The target is a KTSC domain-containing protein from Bifidobacterium, and the sequence used here may be just one domain of it. The site lies mostly on beta strands, where greasy and aromatic side chains sit beside acidic ones. The binder is a nanobody, numbered sequentially along its chain rather than by an antibody scheme.

Target sequence: MSGRYSLPDGIGVPYHVPISDTESDLHIQVGDRFYGFVRESRLFDGRCEYTPLAPVGGYYEPVGDTQYPTLPEALAALADHLGDEDLKHRLEKES

Starting nanobody: EVQLVESGGGLVQAGGSLRLSCVASGITLGNGLHAWYRQPPGNERDWVATIIGGSTFYADSVKGRFTVSRDNAKNTLYLQMNSLEPEDTATYYCWDQGENIWGQGTLVTVSS

Folding the sequences together gives this model.
């Protein structure tokens, strides 16, 4: 398997920040820039779900009510929410 | 300038207590996600506790002994540490998710 998250070149997760026993906020980097967070939640069966988080007045909040089975899907949803059509397209093409 | 400054660390005997503070400036902590982490000497930074809104979560190793809280009037995050053990020896850091910033850390040394 060629990587933990199967992300396009130039998009990475340099580190993640645990926030509970089962959840971490993944630091998303695009190029040299901090892009935002996606929350990774570990389910009881060992699978993970991914929740896109958007900044709202000094907080980060879920984008909509949907959890995604993969990081690229969640990040595409975040890009769509932010109006970043180029990144959204790159993520959808690679998934 | 946005800054987090931890304080309250020091040398304490096993079984003792300490209260750590994390004072925020340049931002208001509010009801956002804030957390404490610790880095034992020569080891990786480990998650300790999280507060978000009115909810708190703890690593199993500290559950029942540590309490995270926030005083918005003082713009300060706290970590009350009771029944300290030598394994709690570490540099403790606070983190603010909203600005994605860390404090400089405060050292806690627990002697047996």

All structures and binding effects described here are computed predictions, not measurements.

At the start, the nanobody's framework and its CDR1 and CDR2 loops lie along the target's Val17 to Asp21, while CDR3 reaches the target's Asp25, Phe34, Phe37 and Tyr60. Each step mutates the binder and is compared with the best design so far.

## Step 1: Arginine at 97

What does Gln97Arg do in CDR3? It comes out far behind the starting design in the prediction. The binder's Gln97 hydrogen-bonds to the target's Asp25 and rests against Phe37 and Tyr60. Arginine might seem a natural partner for aspartate, but this variant has no reliable pose, so its contacts cannot be read.

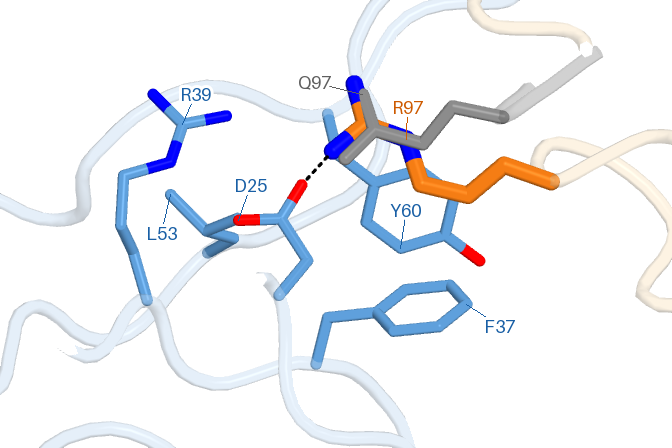
Gln97Arg near the target's Asp25, Phe37, Arg39 and Tyr60, with the old side chain gray, the new one orange and target residues blue. Throughout, dashed lines are the polar contacts of just the one model drawn; the discussion ignores those that don't recur across predictions.

## Step 2: Tyrosine at 32

How does Gly32Tyr fare in CDR1? The prediction puts it ahead, making it the best design so far. Glycine only grazes the target's Tyr59, whereas tyrosine packs against it, probably a useful pairing of aromatic rings.

The pose also shifts. The binder's Tyr37 leaves the target's Val17 and moves its hydrogen bond from the backbone of Pro18 to that of His16. The binder's Arg45 and Thr50 gain the target's Tyr15 and Val17 respectively, while its Trp47 loses the target's Ile19.

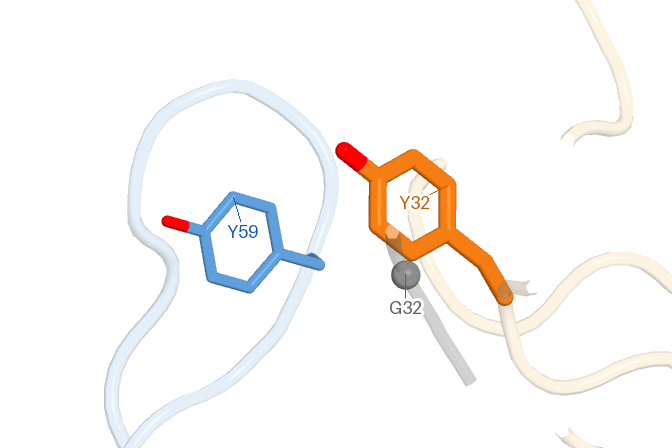
Gly32Tyr beside the target's Tyr59.

## Step 3: Tyrosine at 100

With Tyr32 carried forward, what does Asn100Tyr bring to CDR3? This variant comes out far behind in the prediction. The binder's Asn100 lies against the target's Phe34. A ring could in principle suit that neighbor, but no dependable pose emerges, and the contacts offer no explanation.

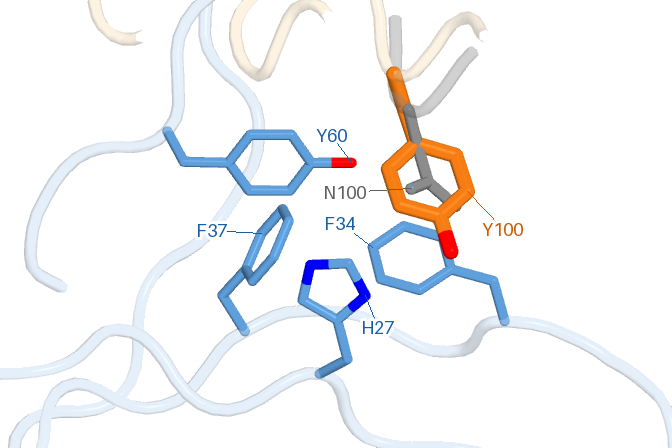
Asn100Tyr near the target's His27, Phe34, Phe37 and Tyr60.

## Step 4: Asparagine at 97

What happens with Gln97Asn? It falls far behind in the prediction, with no trustworthy pose. Asparagine keeps the amide but is one carbon shorter, so it may be unable to reach the target's Asp25 while lying against Phe37 and Tyr60.

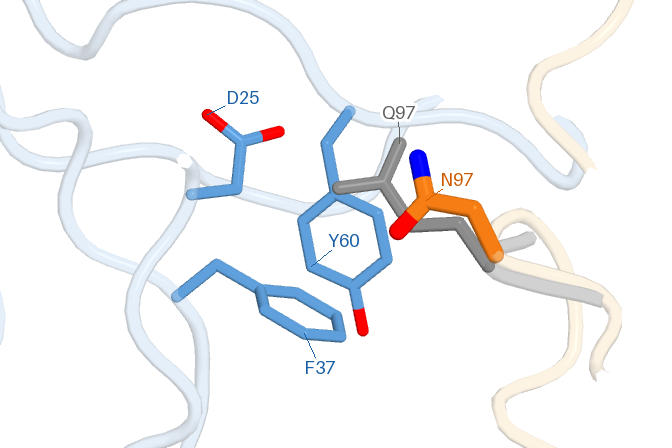
Gln97Asn laid onto the earlier design's pose, near the target's Asp25, Phe37 and Tyr60.

## Step 5: Positions 54 and 100

How do Gly54Asp in CDR2 and Asn100Tyr fare together? The pair lands far behind in the prediction. The binder's Gly54 has no steady target contact, its Asn100 touches the target's Phe34, and the variant cannot be placed with confidence. Asn100Tyr does likewise alone, so little can be learned about the aspartate.

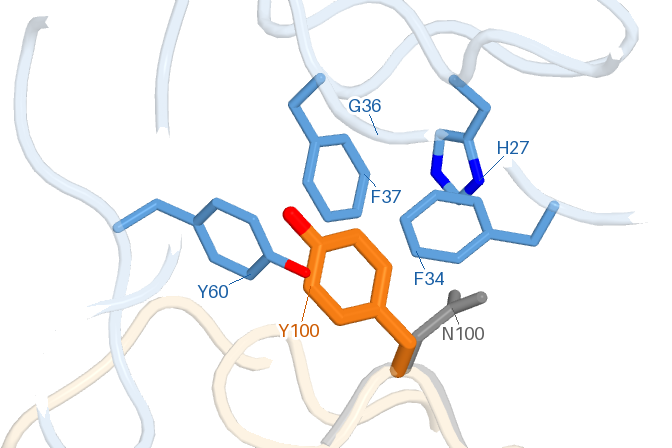
Asn100Tyr laid onto the earlier design's pose, near the target's His27, Phe34 and Phe37.

## Step 6: Methionine at 33

What comes of Leu33Met in CDR1? In the prediction it ends up far behind. The binder's Leu33 nestles against the target's Val17 and Ile19, and with methionine the pose becomes uncertain. Both side chains are greasy, so leucine's compact, branched shape may be what matters.

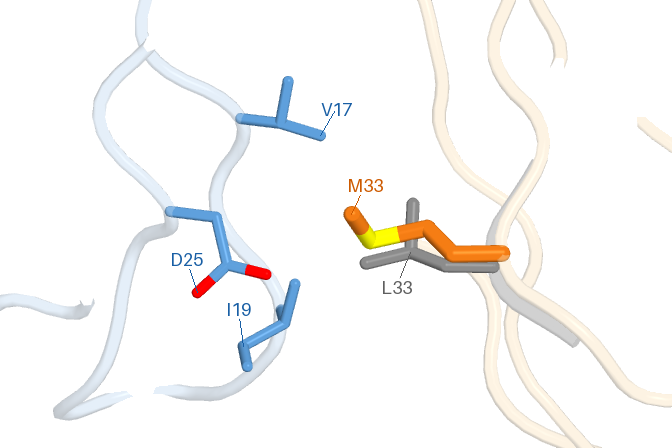
Leu33Met near the target's Val17, Ile19 and Asp25.

## Step 7: Positions 57 and 97

What if Phe57Gln in CDR2 accompanies Gln97Asn? Together they come out far behind in the prediction, without a reliable pose. The binder gives up both a ring that covers the target's Ile19 and Ser20 and the glutamine that reaches Asp25. Gln97Asn alone is already a large setback, so the share of Phe57Gln is unknown.

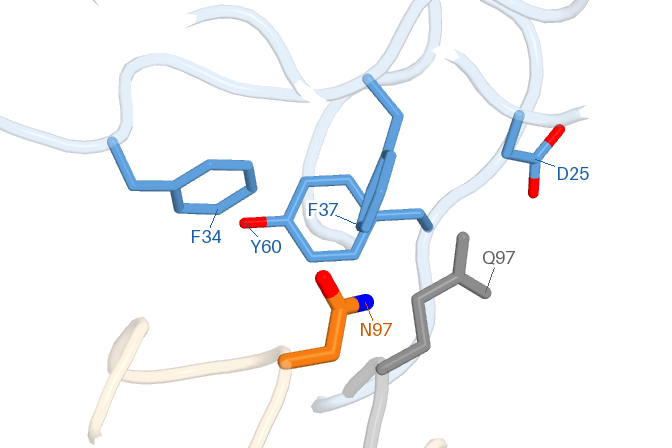
Gln97Asn near the target's Asp25, Phe34, Phe37 and Tyr60.

## Step 8: Positions 32 and 95

Where do Tyr32Phe and the CDR3 mutation Trp95Met leave the design? They leave it far behind in the prediction. The binder's Phe32 still meets the target's Tyr59. Its Trp95, however, spans the target's Val17 and Phe37, whereas methionine only brushes Val17, and the pose shifts. Losing the broad indole ring is the likelier cause, though neither mutation is tested alone.

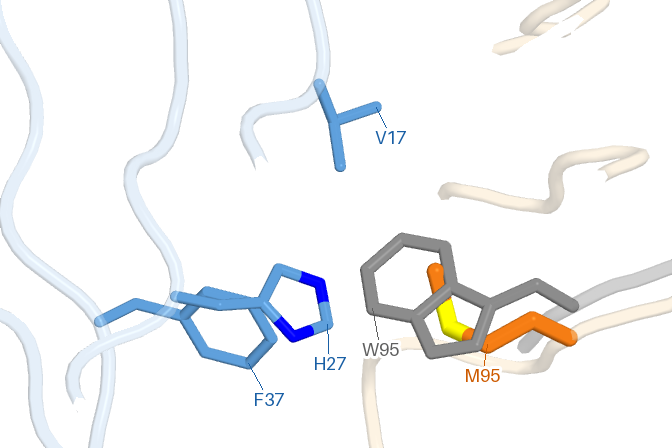
Trp95Met near the target's Val17, His27 and Phe37.

## Step 9: Valine at 32

What is the effect of Tyr32Val? The prediction places it far behind. Valine still touches the target's Tyr59, so simply making contact is not enough. A small branched side chain presumably covers less of that ring than tyrosine does.

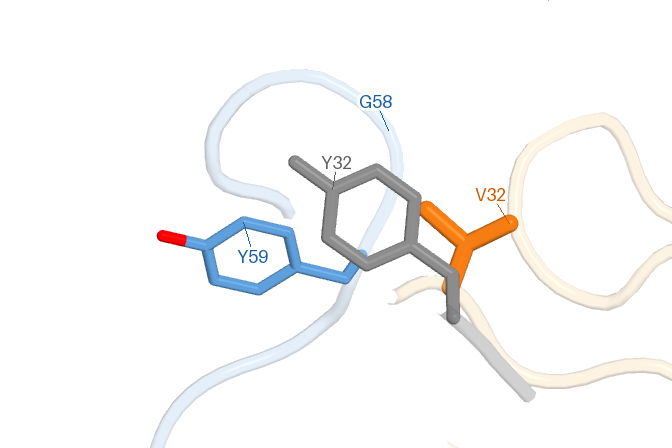
Tyr32Val beside the target's Gly58 and Tyr59.

## Step 10: Positions 98 and 100

How does CDR3 respond to Gly98Trp with Asn100His? This pair comes out behind in the prediction. The binder's Gly98 skims the target's Gly58 and Tyr60, while tryptophan spreads over Pro55, Val56, Gly58 and Tyr59. Histidine keeps asparagine's contact with the target's Phe34. The added packing does not explain the setback, and neither mutation can be singled out.

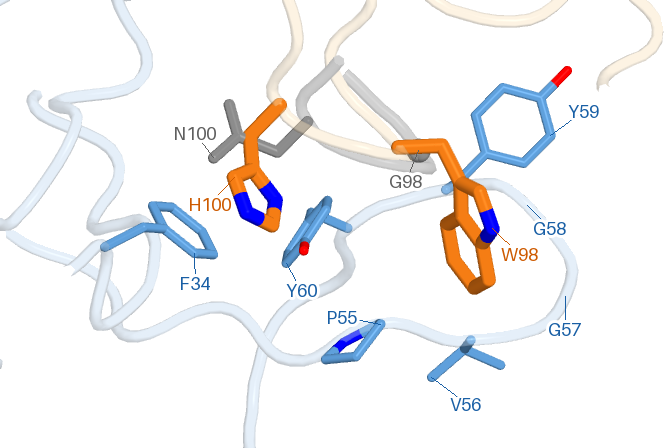
Gly98Trp and Asn100His near the target's Phe34 and its stretch from Pro55 to Tyr60.

## Step 11: Arginine at 97, with Tyr32

How does Gln97Arg fare now that the binder has Tyr32? Again it comes out far behind in the prediction. This time there is a pose: arginine replaces glutamine's hydrogen bond to the target's Asp25 with a salt bridge and stays against Phe37 and Tyr60. But it also approaches the target's Arg39, and the binder's Leu33 loses the target's Ile19. Charge repulsion and extra length may outweigh the salt bridge.

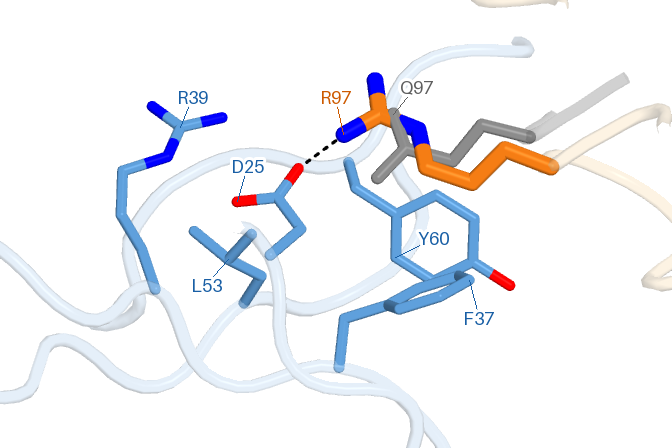
Gln97Arg among the target's Asp25, Phe37, Arg39, Leu53 and Tyr60.

## Step 12: Phenylalanine at 100

What does Asn100Phe do? It trails far behind in the prediction. Asparagine's contact with the target's Phe34 gives way to an uncertain pose, as with tyrosine in step 3. That suggests tyrosine's hydroxyl was not the obstacle there.

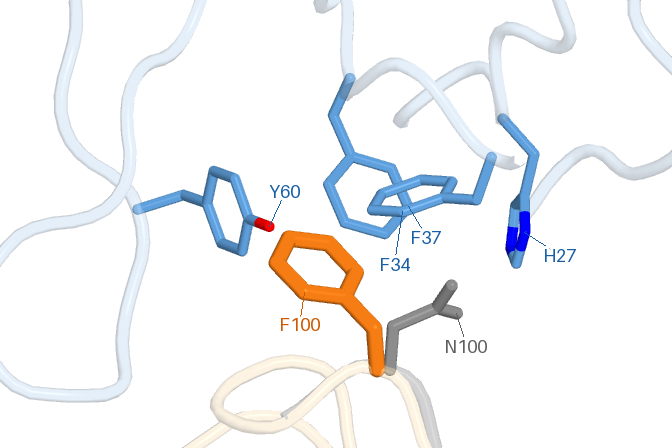
Asn100Phe laid onto the earlier design's pose, near the target's His27, Phe34, Phe37 and Tyr60.

## Step 13: Lysine at 100

And what about Asn100Lys? The prediction has this one far behind too. It puts a flexible, charged side chain where asparagine meets the target's nonpolar Phe34. That may be a poor match, but without a credible pose the cause stays open.

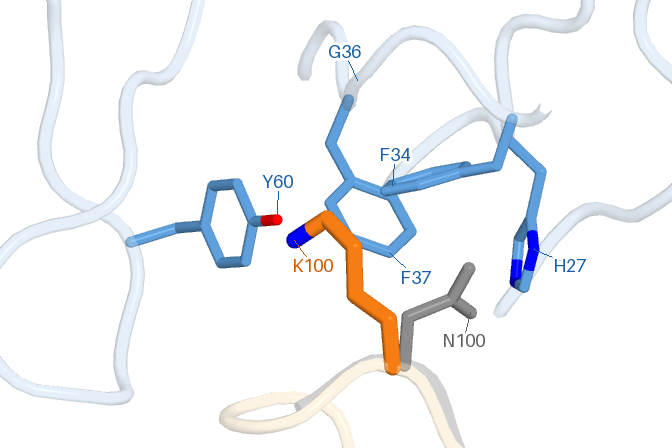
Asn100Lys laid onto the earlier design's pose, near the target's His27, Phe34 and Phe37.

## Step 14: Lysine at 57

What follows from Phe57Lys in CDR2? It comes out behind in the prediction. Like phenylalanine, lysine lies against the target's Ile19 and Ser20, and it adds a salt bridge to Asp21, while the binder's Arg45 loses the target's Tyr15. Salt bridges exposed to water often contribute little, and this one may not make up for the missing ring.

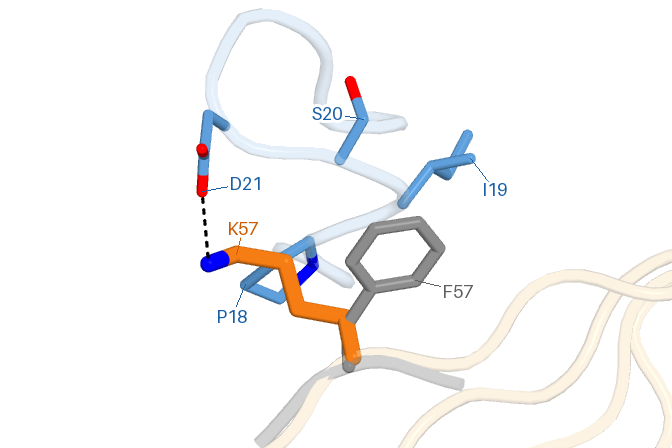
Phe57Lys beside the target's Pro18, Ile19, Ser20 and Asp21.

## Step 15: Positions 99 and 100

How do Glu99Arg and Asn100Tyr fare together in CDR3? They come out ahead in the prediction and give the new best design so far. Where asparagine meets only the target's Phe34, tyrosine packs against His27, Phe34 and Phe37 and hydrogen-bonds to His27. That target histidine also gains a hydrogen bond with the binder's Tyr37 and contact with its Trp102.

Neither glutamate nor arginine at 99 steadily touches the target, yet Glu99Arg is all that separates this variant from step 3. It may act through the loop's shape or through its charge near an acidic target. It is not tested alone, so the gain belongs to the pair.

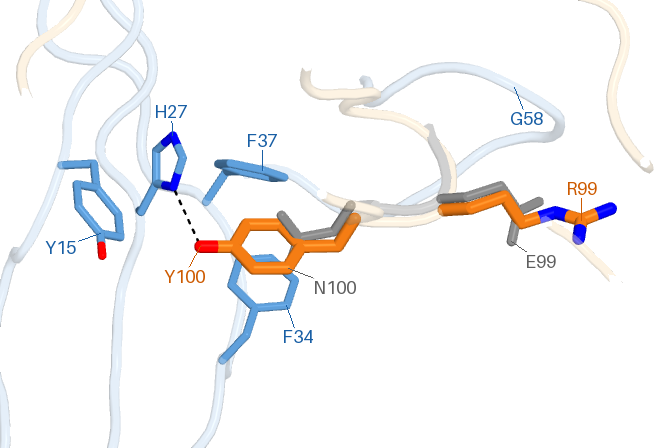
Asn100Tyr and Glu99Arg near the target's Tyr15, His27, Phe34 and Phe37.

## Step 16: Threonine at 100

With Tyr32, Arg99 and Tyr100 carried forward, what does Tyr100Thr do? It drops far behind in the prediction and has no dependable pose. Threonine keeps a hydroxyl but probably lacks the reach and flat surface with which tyrosine engages the target's His27, Phe34 and Phe37.

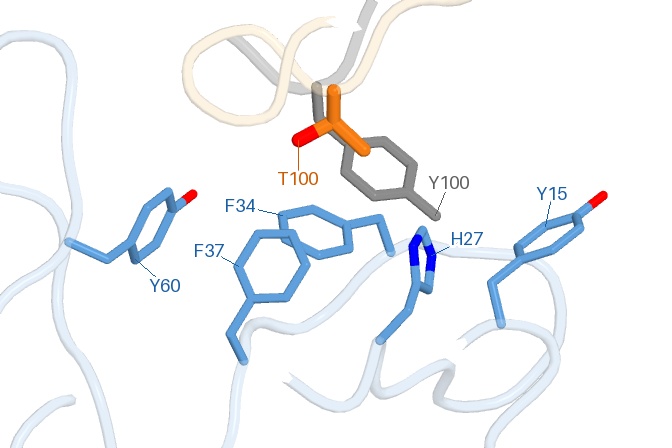
Tyr100Thr near the target's His27, Phe34, Phe37 and Tyr60.

## Step 17: Tyrosine at 97

Where does Gln97Tyr land? It lands far behind in the prediction. Tyrosine keeps glutamine's hydrogen bond to the target's Asp25 and its contacts with Phe37 and Tyr60, and adds packing against Val17 and Asp25. However, the binder's Trp47 loses the target's Val17, and its Trp102 loses the target's His27. The bulkier ring may unseat the rest of the interface.

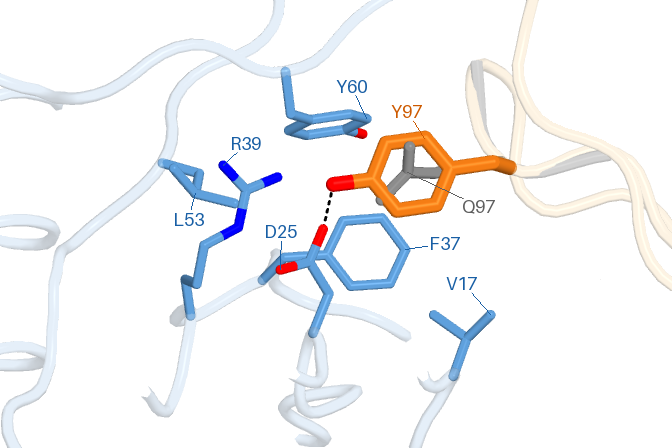
Gln97Tyr among the target's Val17, Asp25, Phe37, Arg39 and Tyr60.

## Step 18: Serine at 50

What does Thr50Ser do in CDR2? The prediction puts it ahead, and it is kept. Serine preserves the hydrogen bond to the backbone of the target's Pro18 but gives up threonine's contact with Val17, while the binder's Tyr37 gains the target's Tyr15. Dropping a methyl group may let the surfaces settle together more comfortably.

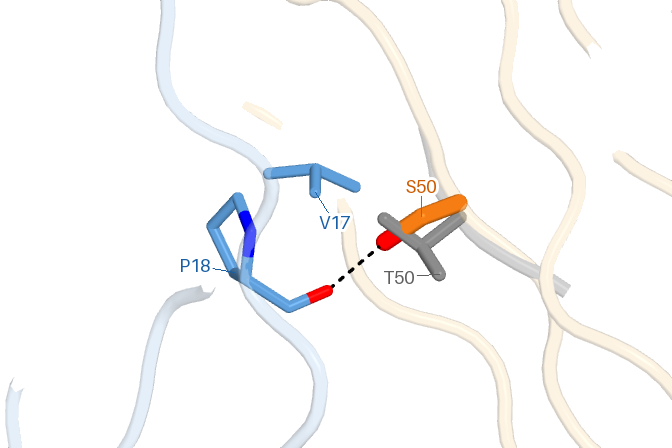
Thr50Ser beside the target's Val17 and Pro18.

## What this target wants

The best design overall carries Gly32Tyr, Thr50Ser, Glu99Arg and Asn100Tyr. It comes out far ahead of the start in the prediction, and its interface is modelled with confidence.

Final nanobody: EVQLVESGGGLVQAGGSLRLSCVASGITLGNYLHAWYRQPPGNERDWVASIIGGSTFYADSVKGRFTVSRDNAKNTLYLQMNSLEPEDTATYYCWDQGRYIWGQGTLVTVSS

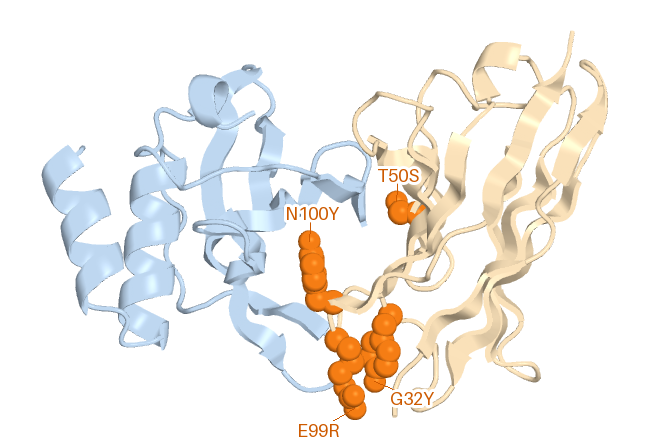
The final complex, with the target pale blue, the binder pale orange and side chains that differ from the start as orange spheres.

The predictions favor aromatic coverage of this site: the binder's Tyr32 on the target's Gly58 and Tyr59, Phe57 on the target's Ile19 and Ser20, and probably Trp95 on the target's Val17, His27 and Phe37. The binder's Tyr100 suits the target's His27, Phe34 and Phe37, but is favored only alongside Arg99. The unmutated framework residues Tyr37, Arg45, Trp47 and Trp102 add contacts along the target's Tyr15 to Pro18 and at His27.

Elsewhere they favor a precise fit: leucine at binder position 33 against the target's Val17 and Ile19, a small hydroxyl side chain at 50 for the backbone of the target's Pro18, and neutral glutamine at 97 for the target's Asp25.

They argue against shortening, enlarging or adding positive charge at binder position 97, trading the rings at 32 or 100 for small side chains, and giving up Phe57 for a salt bridge. Extra contacts alone are no guarantee of better predicted binding.